# A nanobody against a bacterial GOLD domain-containing protein

The target was a GOLD domain-containing protein from Gammaproteobacteria, and the sequence used may represent a single domain of it.

Target sequence: MKTIKKVLPLVAGLVVFIPLSHAHYPILNCTVGNNEKAPHQVRCEASFSNRAKAPNVIMEVYSEDDEVISEGHTDNDSIYTFDRPEGVYFIIMDAGPGHVLEISDEEVVEI

Starting nanobody (VHH) sequence: EVQLVESGGGLVQPGGSLTLSCAASGSTSRIYSMAWYRQAPGKKRELVAGITLAGSTQYMDSVKGRFTISRDNAKNSVYLQMNSLRAEDTAVYYCAARNLRYPDTEYWGQGTLVTVSS

Folding the sequences together gives this model.
Amino acid sequence: MKTIKKVLPLVAGLVVFIPLSHAHYPILNCTVGNNEKAPHQVRCEASFSNRAKAPNVIMEVYSEDDEVISEGHTDNDSIYTFDRPEGVYFIIMDAGPGHVLEISDEEVVEI
Amino acid sequence: EVQLVESGGGLVQPGGSLTLSCAASGSTSRIYSMAWYRQAPGKKRELVAGITLAGSTQYMDSVKGRFTISRDNAKNSVYLQMNSLRAEDTAVYYCAARNLRYPDTEYWGQGTLVTVSS
Repeated sequence: MKTIKKVLPLVAGLVVFIPLSHAHYPILNCTVGNNEKAPHQVRCEASFSNRAKAPNVIMEVYSEDDEVISEGHTDNDSIYTFDRPEGVYFIIMDAGPGHVLEISDEEVVEI
Repeated sequence: EVQLVESGGGLVQPGGSLTLSCAASGSTSRIYSMAWYRQAPGKKRELVAGITLAGSTQYMDSVKGRFTISRDNAKNSVYLQMNSLRAEDTAVYYCAARNLRYPDTEYWGQGTLVTVSS
């Protein structure tokens, strides 16, 4: 759902306002091996293409058989963590209609 | 392929209640999320409520506390309990489903009319 803000004219005369109502798409950067205290924990940082933070968005992790491995929300720093599954898995970031991202376990970067 | 069939719409007085049902059939094992949308005459279709396979829910602000979405994965069905109905809730309500493997693919029902009127 887009929020349209009112735009006030700033200058008298011929001014062309081009309202940039572009869709922002979700971005998820996931790594494993970041934390010596939890070396097998996957850490995902969520954001949007306009560089907005993504706190409190739905995060779900599924097996290749579509069973739920982990579910929750990103924290105030836009971070979600979960224990690395043994098999094939995928991660869903769901910030609402038009803002759903799926990434495969192959996109998780090992450090 | 998924087919969605809505039911439960009708005429109801302000303050009344209705339950909408949507049954999914076909290749339903890949349904990640199910949702209810509505469209009133002259307005854009808007999300009313959604629920994921894991049970996470979301609601538009104007229905929070009045509407409850629920899901029965064994029956491949989603429900919308609508309480404290208002004239502004009058719309055609559509069931939608999104596939896990093809998340940009949505399936839609044909809609069920809800009319809230004295």

The site lay mostly on strands, which supplied target residues I58, E60, Y62, S63, E71, F90, I92, D94, A95, G96, V100 and E102, while loops added E64, D66, V68 and P97. It thus mixed acidic side chains with nonpolar and aromatic ones. Both chains were numbered sequentially, with no antibody scheme.

All structures were predicted, and all changes in binding were a computational model's judgments of those structures rather than measurements. Each candidate carried one replacement in the nanobody and was compared with the baseline, the best design up to that point.

## The nanobody's three binding loops

The first candidate, R101Y, exchanged a positively charged CDR3 side chain for an aromatic one. The starting design could not be placed reliably on the target, so the arginine had no assignable partners. In predicted binding, the variant was essentially unchanged. Its placement was equally uncertain, and the starting design remained the baseline.

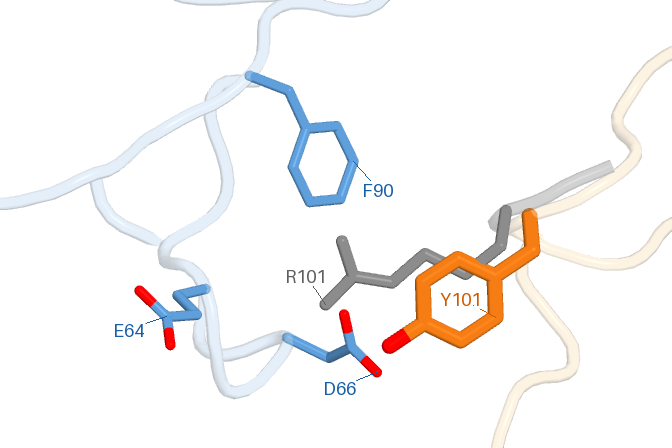
R101Y with target E64, D66 and F90, showing the old side chain in gray, the new one in orange and the target's residues in blue. The close-ups each come from a single predicted structure, whose polar contacts are dashed; the discussion ignores those that don't recur across predictions.

S56W put a large indole ring in place of a small CDR2 serine whose contacts were likewise unknown. It was evaluated for its effect on binding, and the prediction was unfavorable. No dependable pose emerged to explain the result, although loss of the serine hydroxyl may have contributed.

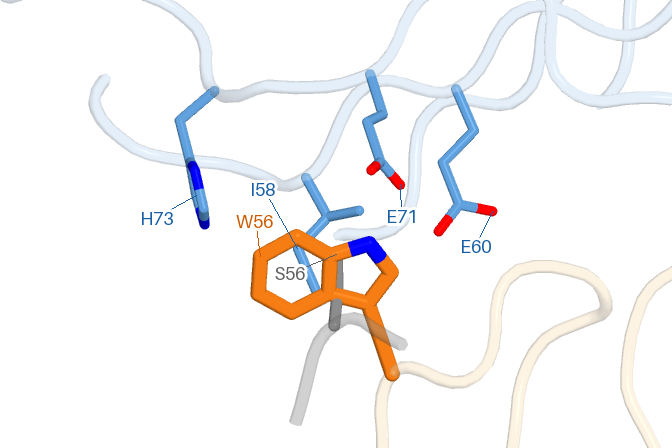
S56W beside target I58, E60, E71 and H73.

In CDR1, Y32N traded a tyrosine, also without established partners, for a short polar amide. The expected effect on affinity was detrimental. This candidate could not be positioned with confidence either, so a need for the tyrosine's ring or reach was only a tentative inference.

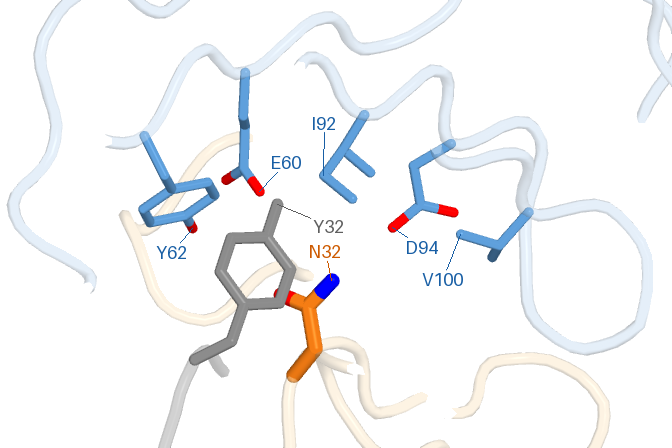
Y32N with target E60, Y62, I92, D94 and V100.

## Along CDR2

A54R replaced an alanine methyl group, whose surroundings were undefined, with a long cationic side chain. The takeaway was that modelled binding deteriorated. The pose remained unresolved, but adding positive charge was evidently not enough in itself to suit an acidic site.

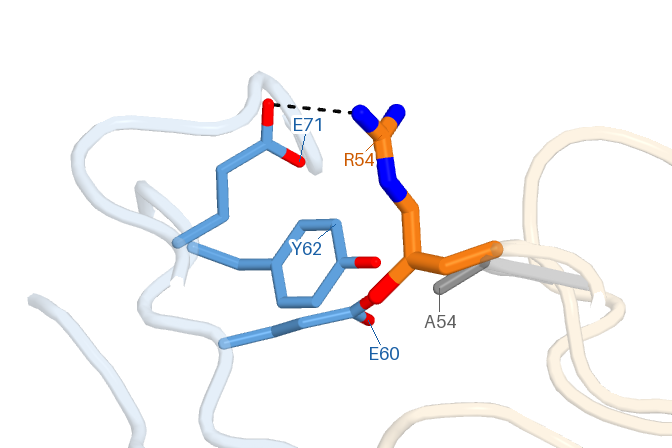
A54R near target E60, Y62 and E71, with the old binder laid onto the new pose.

S56R introduced arginine at the nearby serine, which still had no assignable contacts. The replacement made predicted binding weaker. Without a trustworthy pose the cause stayed open, though arginine, like tryptophan, lacked the hydroxyl of the original residue.

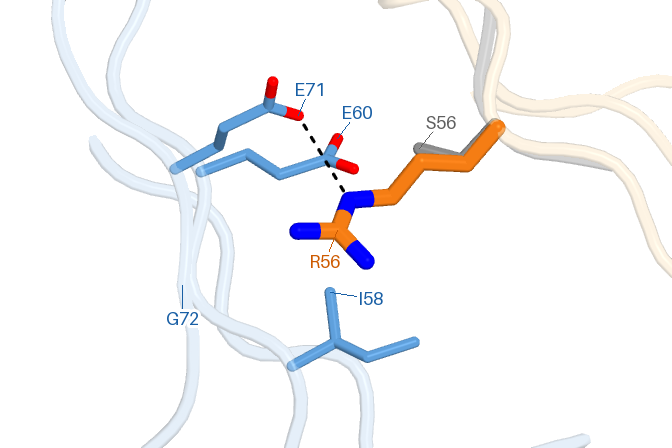
S56R near target I58, E60, E71 and G72, with the old binder superimposed on the new pose.

L53K exchanged a branched, nonpolar leucine of unknown contacts for a flexible lysine. By the model's reckoning, this variant was a stronger binder than the baseline, and it took over that role. The nanobody now had a credible pose, in which its K53 lay against target Y62 and hydrogen-bonded to the backbone of target D66. Lysine probably suited this spot because its methylene groups could rest on an aromatic ring while its amine offered a hydrogen bond that a leucine side chain could not.

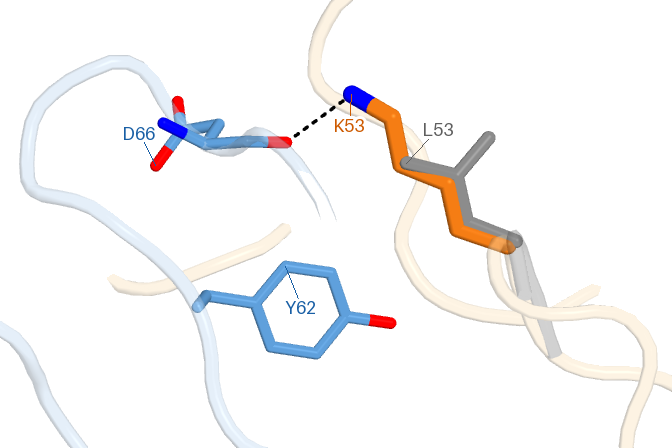
L53K beside target Y62 and D66, with the old binder laid onto the new pose.

## CDR3 positions 102 and 103

With K53 in place, P103L substituted leucine for a CDR3 proline that made no consistent contact with the target. In terms of computed binding, the variant was greatly improved, and it became the baseline. The leucine only grazed target I92, V100 and E102, and binder R101 lost its packing against target E102. These contacts hardly explained so large a gain. Removing proline's restriction on the backbone may have let the loop settle into a more suitable shape.

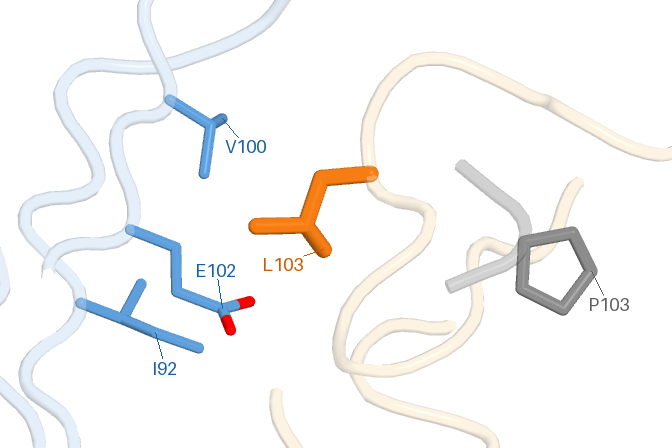
P103L near target I92, V100 and E102, with the old binder overlaid on the new pose.

Y102D changed the neighboring tyrosine, which had no persistent target partner, into a small acidic residue. When its effect on binding was modelled, the call was favorable, and it was carried forward with L53K+P103L. The aspartate did not engage the target steadily either, so direct contacts gave no explanation. An influence on loop conformation or solvent exposure was possible.

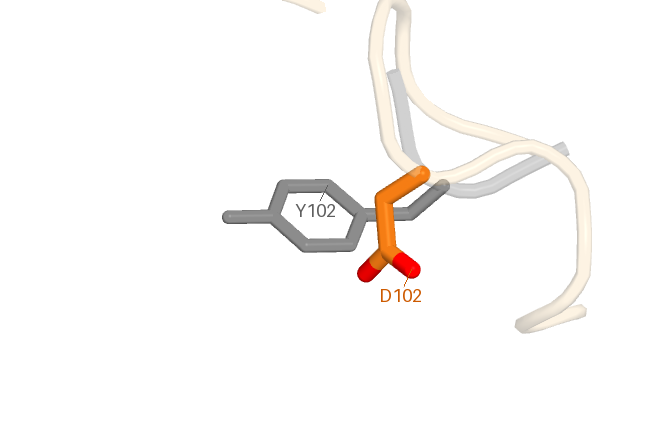
Y102D, with no target residue close enough to be drawn.

## CDR1 and target Y62, I92 and D94

Y32F removed the hydroxyl from binder Y32, which in this baseline packed against target Y62, I92 and D94 and hydrogen-bonded to D94. The computed effect on affinity was detrimental. Phenylalanine preserved the packing with Y62 and I92 but lost hold of D94. Because the side chains differed only by the hydroxyl, its bond to the target carboxylate was the likely source of tyrosine's advantage.

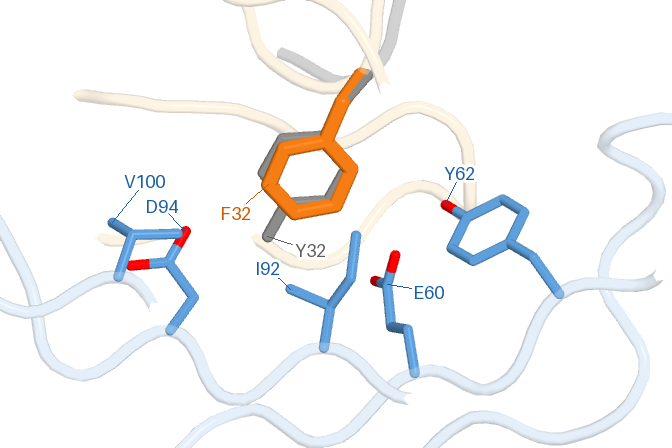
Y32F among target E60, Y62, I92, D94 and V100.

Y32V put a short, branched side chain in place of the same tyrosine, which spanned target Y62, I92 and D94. The upshot was that predicted binding deteriorated sharply. The nanobody could no longer be placed reliably. Together with the asparagine and phenylalanine variants, this suggested that the ring helped seat the binder while the hydroxyl added a polar anchor. The baseline kept Y32.

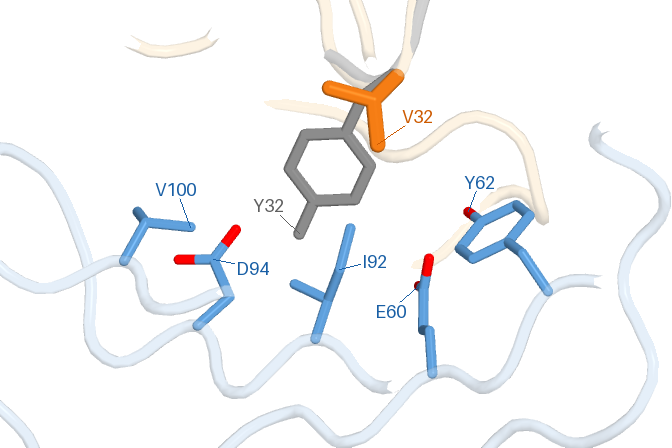
Y32V laid onto the earlier design's pose, with target E60, Y62, I92, D94 and V100.

## CDR2 and target E60 and E71

A54T added a hydroxyl and a methyl to binder A54, which nestled against target E60, V68 and E71. The replacement made modelled binding much weaker. Threonine kept that packing and even hydrogen-bonded to E60 and E71, but its neighbors suffered. Binder T52 stopped packing against target E60, binder S56 lost its hydrogen bond to E60, and binder Q58 lost its bond to target D94. The larger residue probably displaced the loop, a reading consistent with the earlier arginine result.

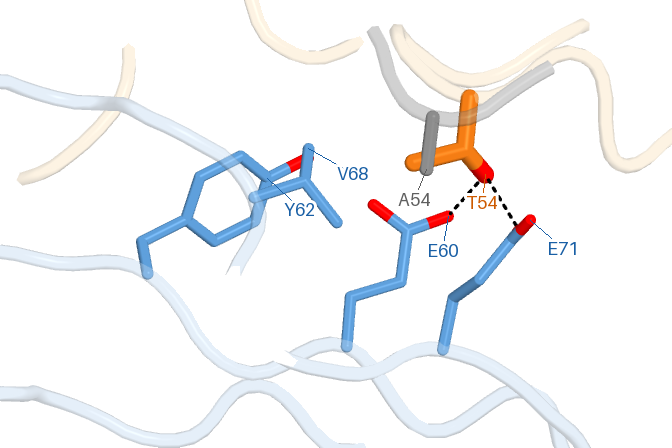
A54T beside target E60, Y62, V68 and E71.

S56Y installed tyrosine where the serine touched target I58 and hydrogen-bonded to target E60 and E71. The model reckoned this variant about as good a binder as the baseline, which was retained. Tyrosine lay against target I58, E71, G72 and H73 and hydrogen-bonded to E71 and the backbone of G72, while binder L100 gained contact with target I92. In exchange, position 56 gave up its bond to E60, binder T52 lost its packing there, and binder Q58 parted from target I58 and D94. Gains and losses apparently cancelled. Bulk alone therefore seemed a poor explanation for the tryptophan and arginine results, although those arose in a different baseline.

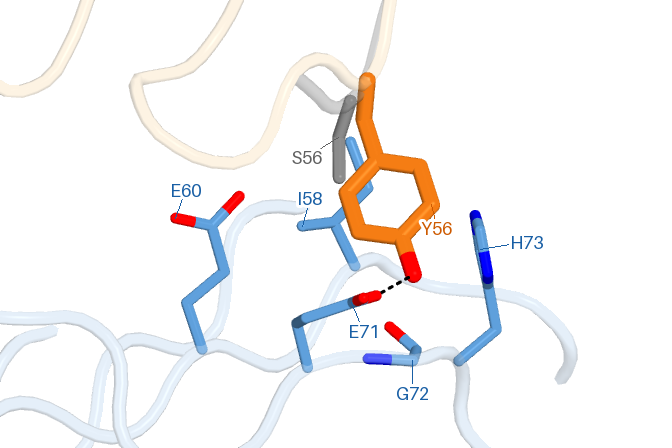
S56Y with target I58, E60, E71, G72 and H73.

T52H brought an imidazole ring to a position where threonine both packed against and hydrogen-bonded to target E60. As far as predicted binding went, the variant was severely impaired. Histidine still bonded to E60, but its packing shifted to target I58 and D94. Meanwhile, binder Y32 lost its packing against D94, and binder S56 its hydrogen bond to E60. The ring seemed to crowd a closely fitted polar network.

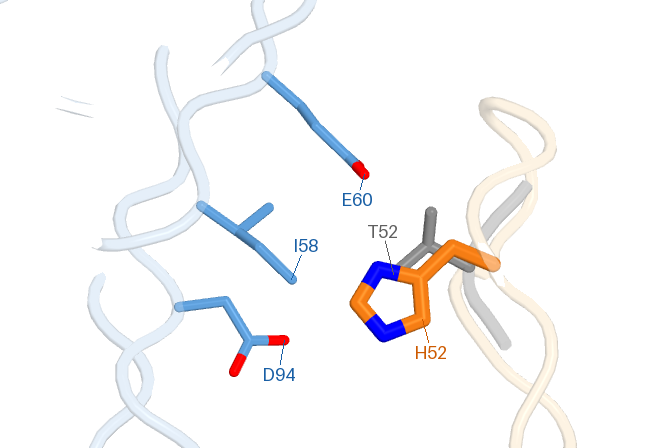
T52H near target I58, E60 and D94.

## CDR3 and target D66 and F90

L100Y placed an aromatic side chain where binder L100 rested against target Y62, D66 and F90. Its effect on binding was assessed, and the computed verdict was strongly unfavorable. Tyrosine retained those partners and also reached target I92, but binder R101 lost its salt bridge with target D66 and its hydrogen bond to the backbone of target E64. The extra packing probably came at the cost of moving the adjacent arginine.

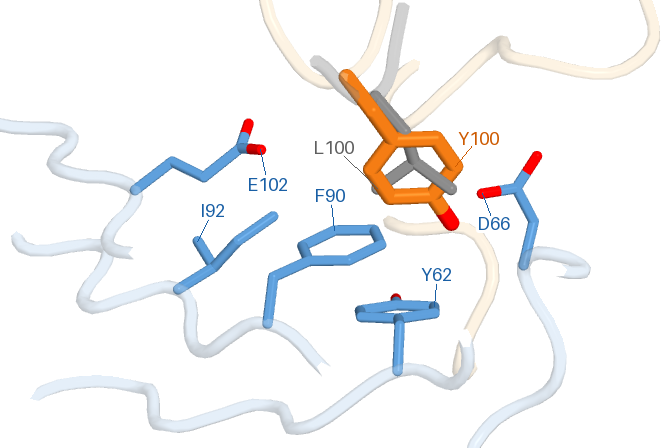
L100Y with target Y62, D66, F90, I92 and E102.

L100V shortened the same leucine, which met target Y62, D66 and F90, by one carbon. The predicted effect on affinity was detrimental, though less so than with tyrosine. Valine touched the same residues, so the identity of its partners did not explain the decline. With its shorter reach and earlier branch, it may have filled the space less snugly.

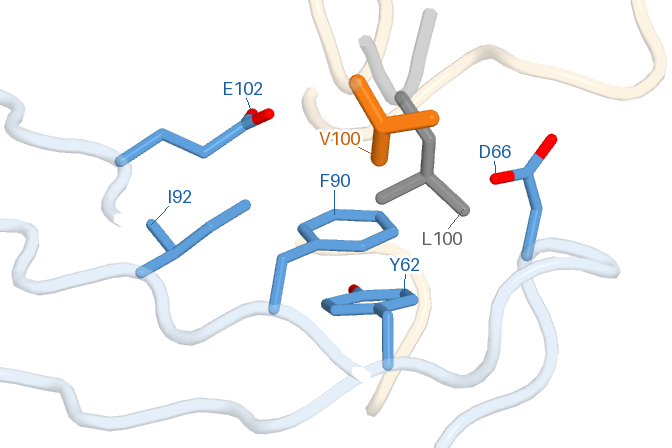
L100V in the binder, with target Y62, D66, F90, I92 and E102.

R101F exchanged binder R101 for phenylalanine. The arginine formed a salt bridge with target D66, hydrogen-bonded to the backbone of target E64, leaned on target F90 and bonded through its own backbone to target E102. The conclusion was that expected binding deteriorated. Phenylalanine kept the F90 contact and the backbone bond to E102, and both it and binder L103 packed against E102. However, the links to E64 and D66 disappeared, and binder L100 left target Y62. Added packing apparently could not repay the lost polar interactions. The neutral result for R101Y had come without a defined pose, when those interactions may not yet have been there to lose.

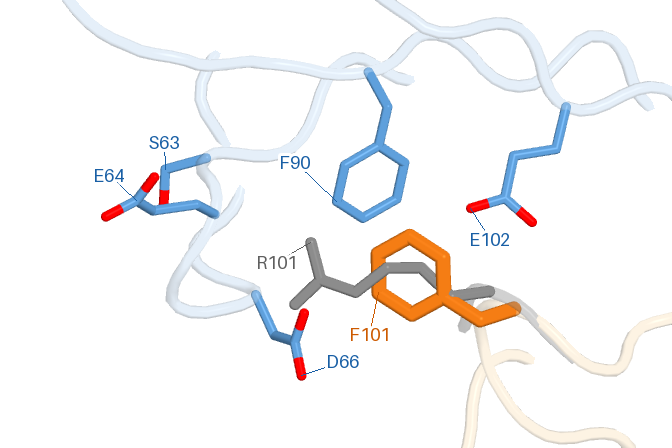
R101F beside target S63, E64, D66, F90 and E102.

## Side chains near target D66 and I58

R30Q removed the charge from a CDR1 arginine that lightly brushed target D66. The replacement made no appreciable difference to predicted binding and was not kept. Glutamine made the same glancing contact, suggesting that mere proximity to an acidic residue had given this arginine little value.

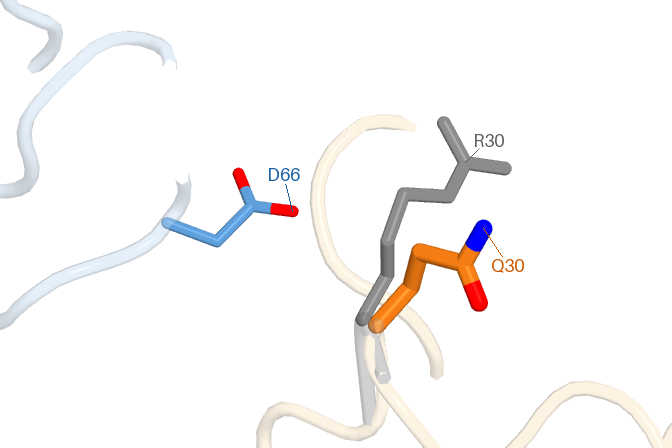
R30Q near target D66.

Q58L put a nonpolar leucine in place of binder Q58, a CDR2 residue that lay against target I58 and hydrogen-bonded to target D94. In the model's estimation, the variant bound about as well as the baseline, which stayed in place. Leucine gave up those interactions and only skimmed target G96. The glutamine's contacts were perhaps worth little, as can happen when water competes for a hydrogen bond.

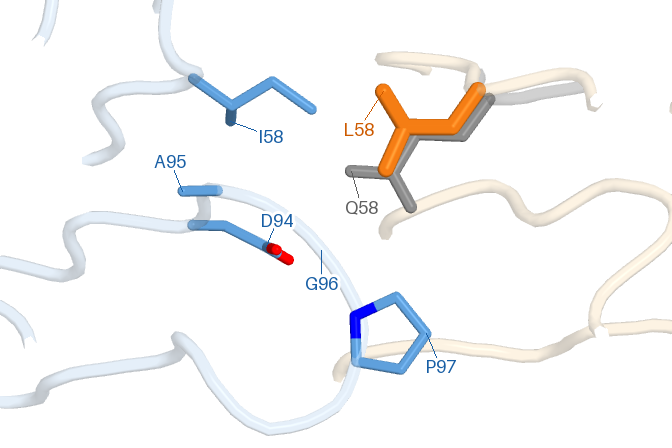
Q58L with target I58, D94, A95, G96 and P97.

## The interface as a whole

The best design was L53K+Y102D+P103L. Its predicted binding was far better than that of the starting nanobody, and its interface was modelled with confidence.

Final sequence: EVQLVESGGGLVQPGGSLTLSCAASGSTSRIYSMAWYRQAPGKKRELVAGITKAGSTQYMDSVKGRFTISRDNAKNSVYLQMNSLRAEDTAVYYCAARNLRDLDTEYWGQGTLVTVSS

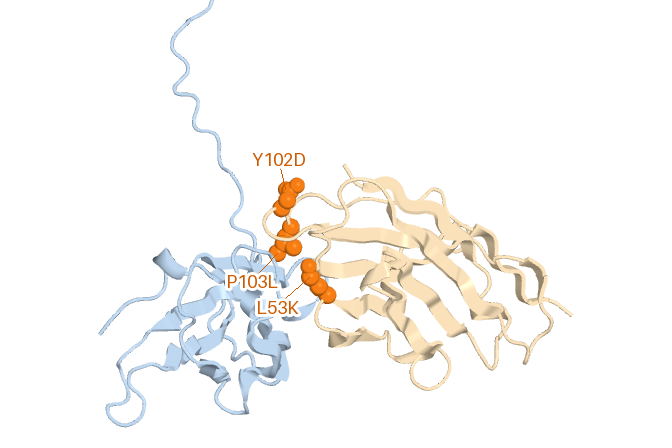
The whole final complex, with the target in pale blue, the binder in pale orange and the side chains that differ from the start as orange spheres.

The predictions favored a binder that covered the target's nonpolar patch at Y62, F90 and I92 while supplying well-placed hydrogen-bond donors to the surrounding acids. In CDR1, this meant tyrosine at position 32, with its ring on the patch and its hydroxyl at target D94. In CDR2, it meant compact T52 and A54 against target E60, and lysine at position 53 reaching across target Y62 to the D66 backbone. Binder position 56 accepted serine or tyrosine, each able to bond to target E71.

In CDR3, the model preferred leucine at position 100 to the larger and smaller alternatives tried, and arginine at 101 to engage target E64 and D66. It also favored aspartate at 102 and leucine at 103, for reasons that direct contacts left unclear. Binder positions 30 and 58 tolerated their replacements, while framework L47, which rested on target P97, was never varied.

The predictions argued against removing the ring or hydroxyl of binder Y32, enlarging binder positions 52, 54 or 100, and adding positive charge simply because the site was acidic. At the tightly fitted positions, new contacts did not make up for those that neighboring residues lost.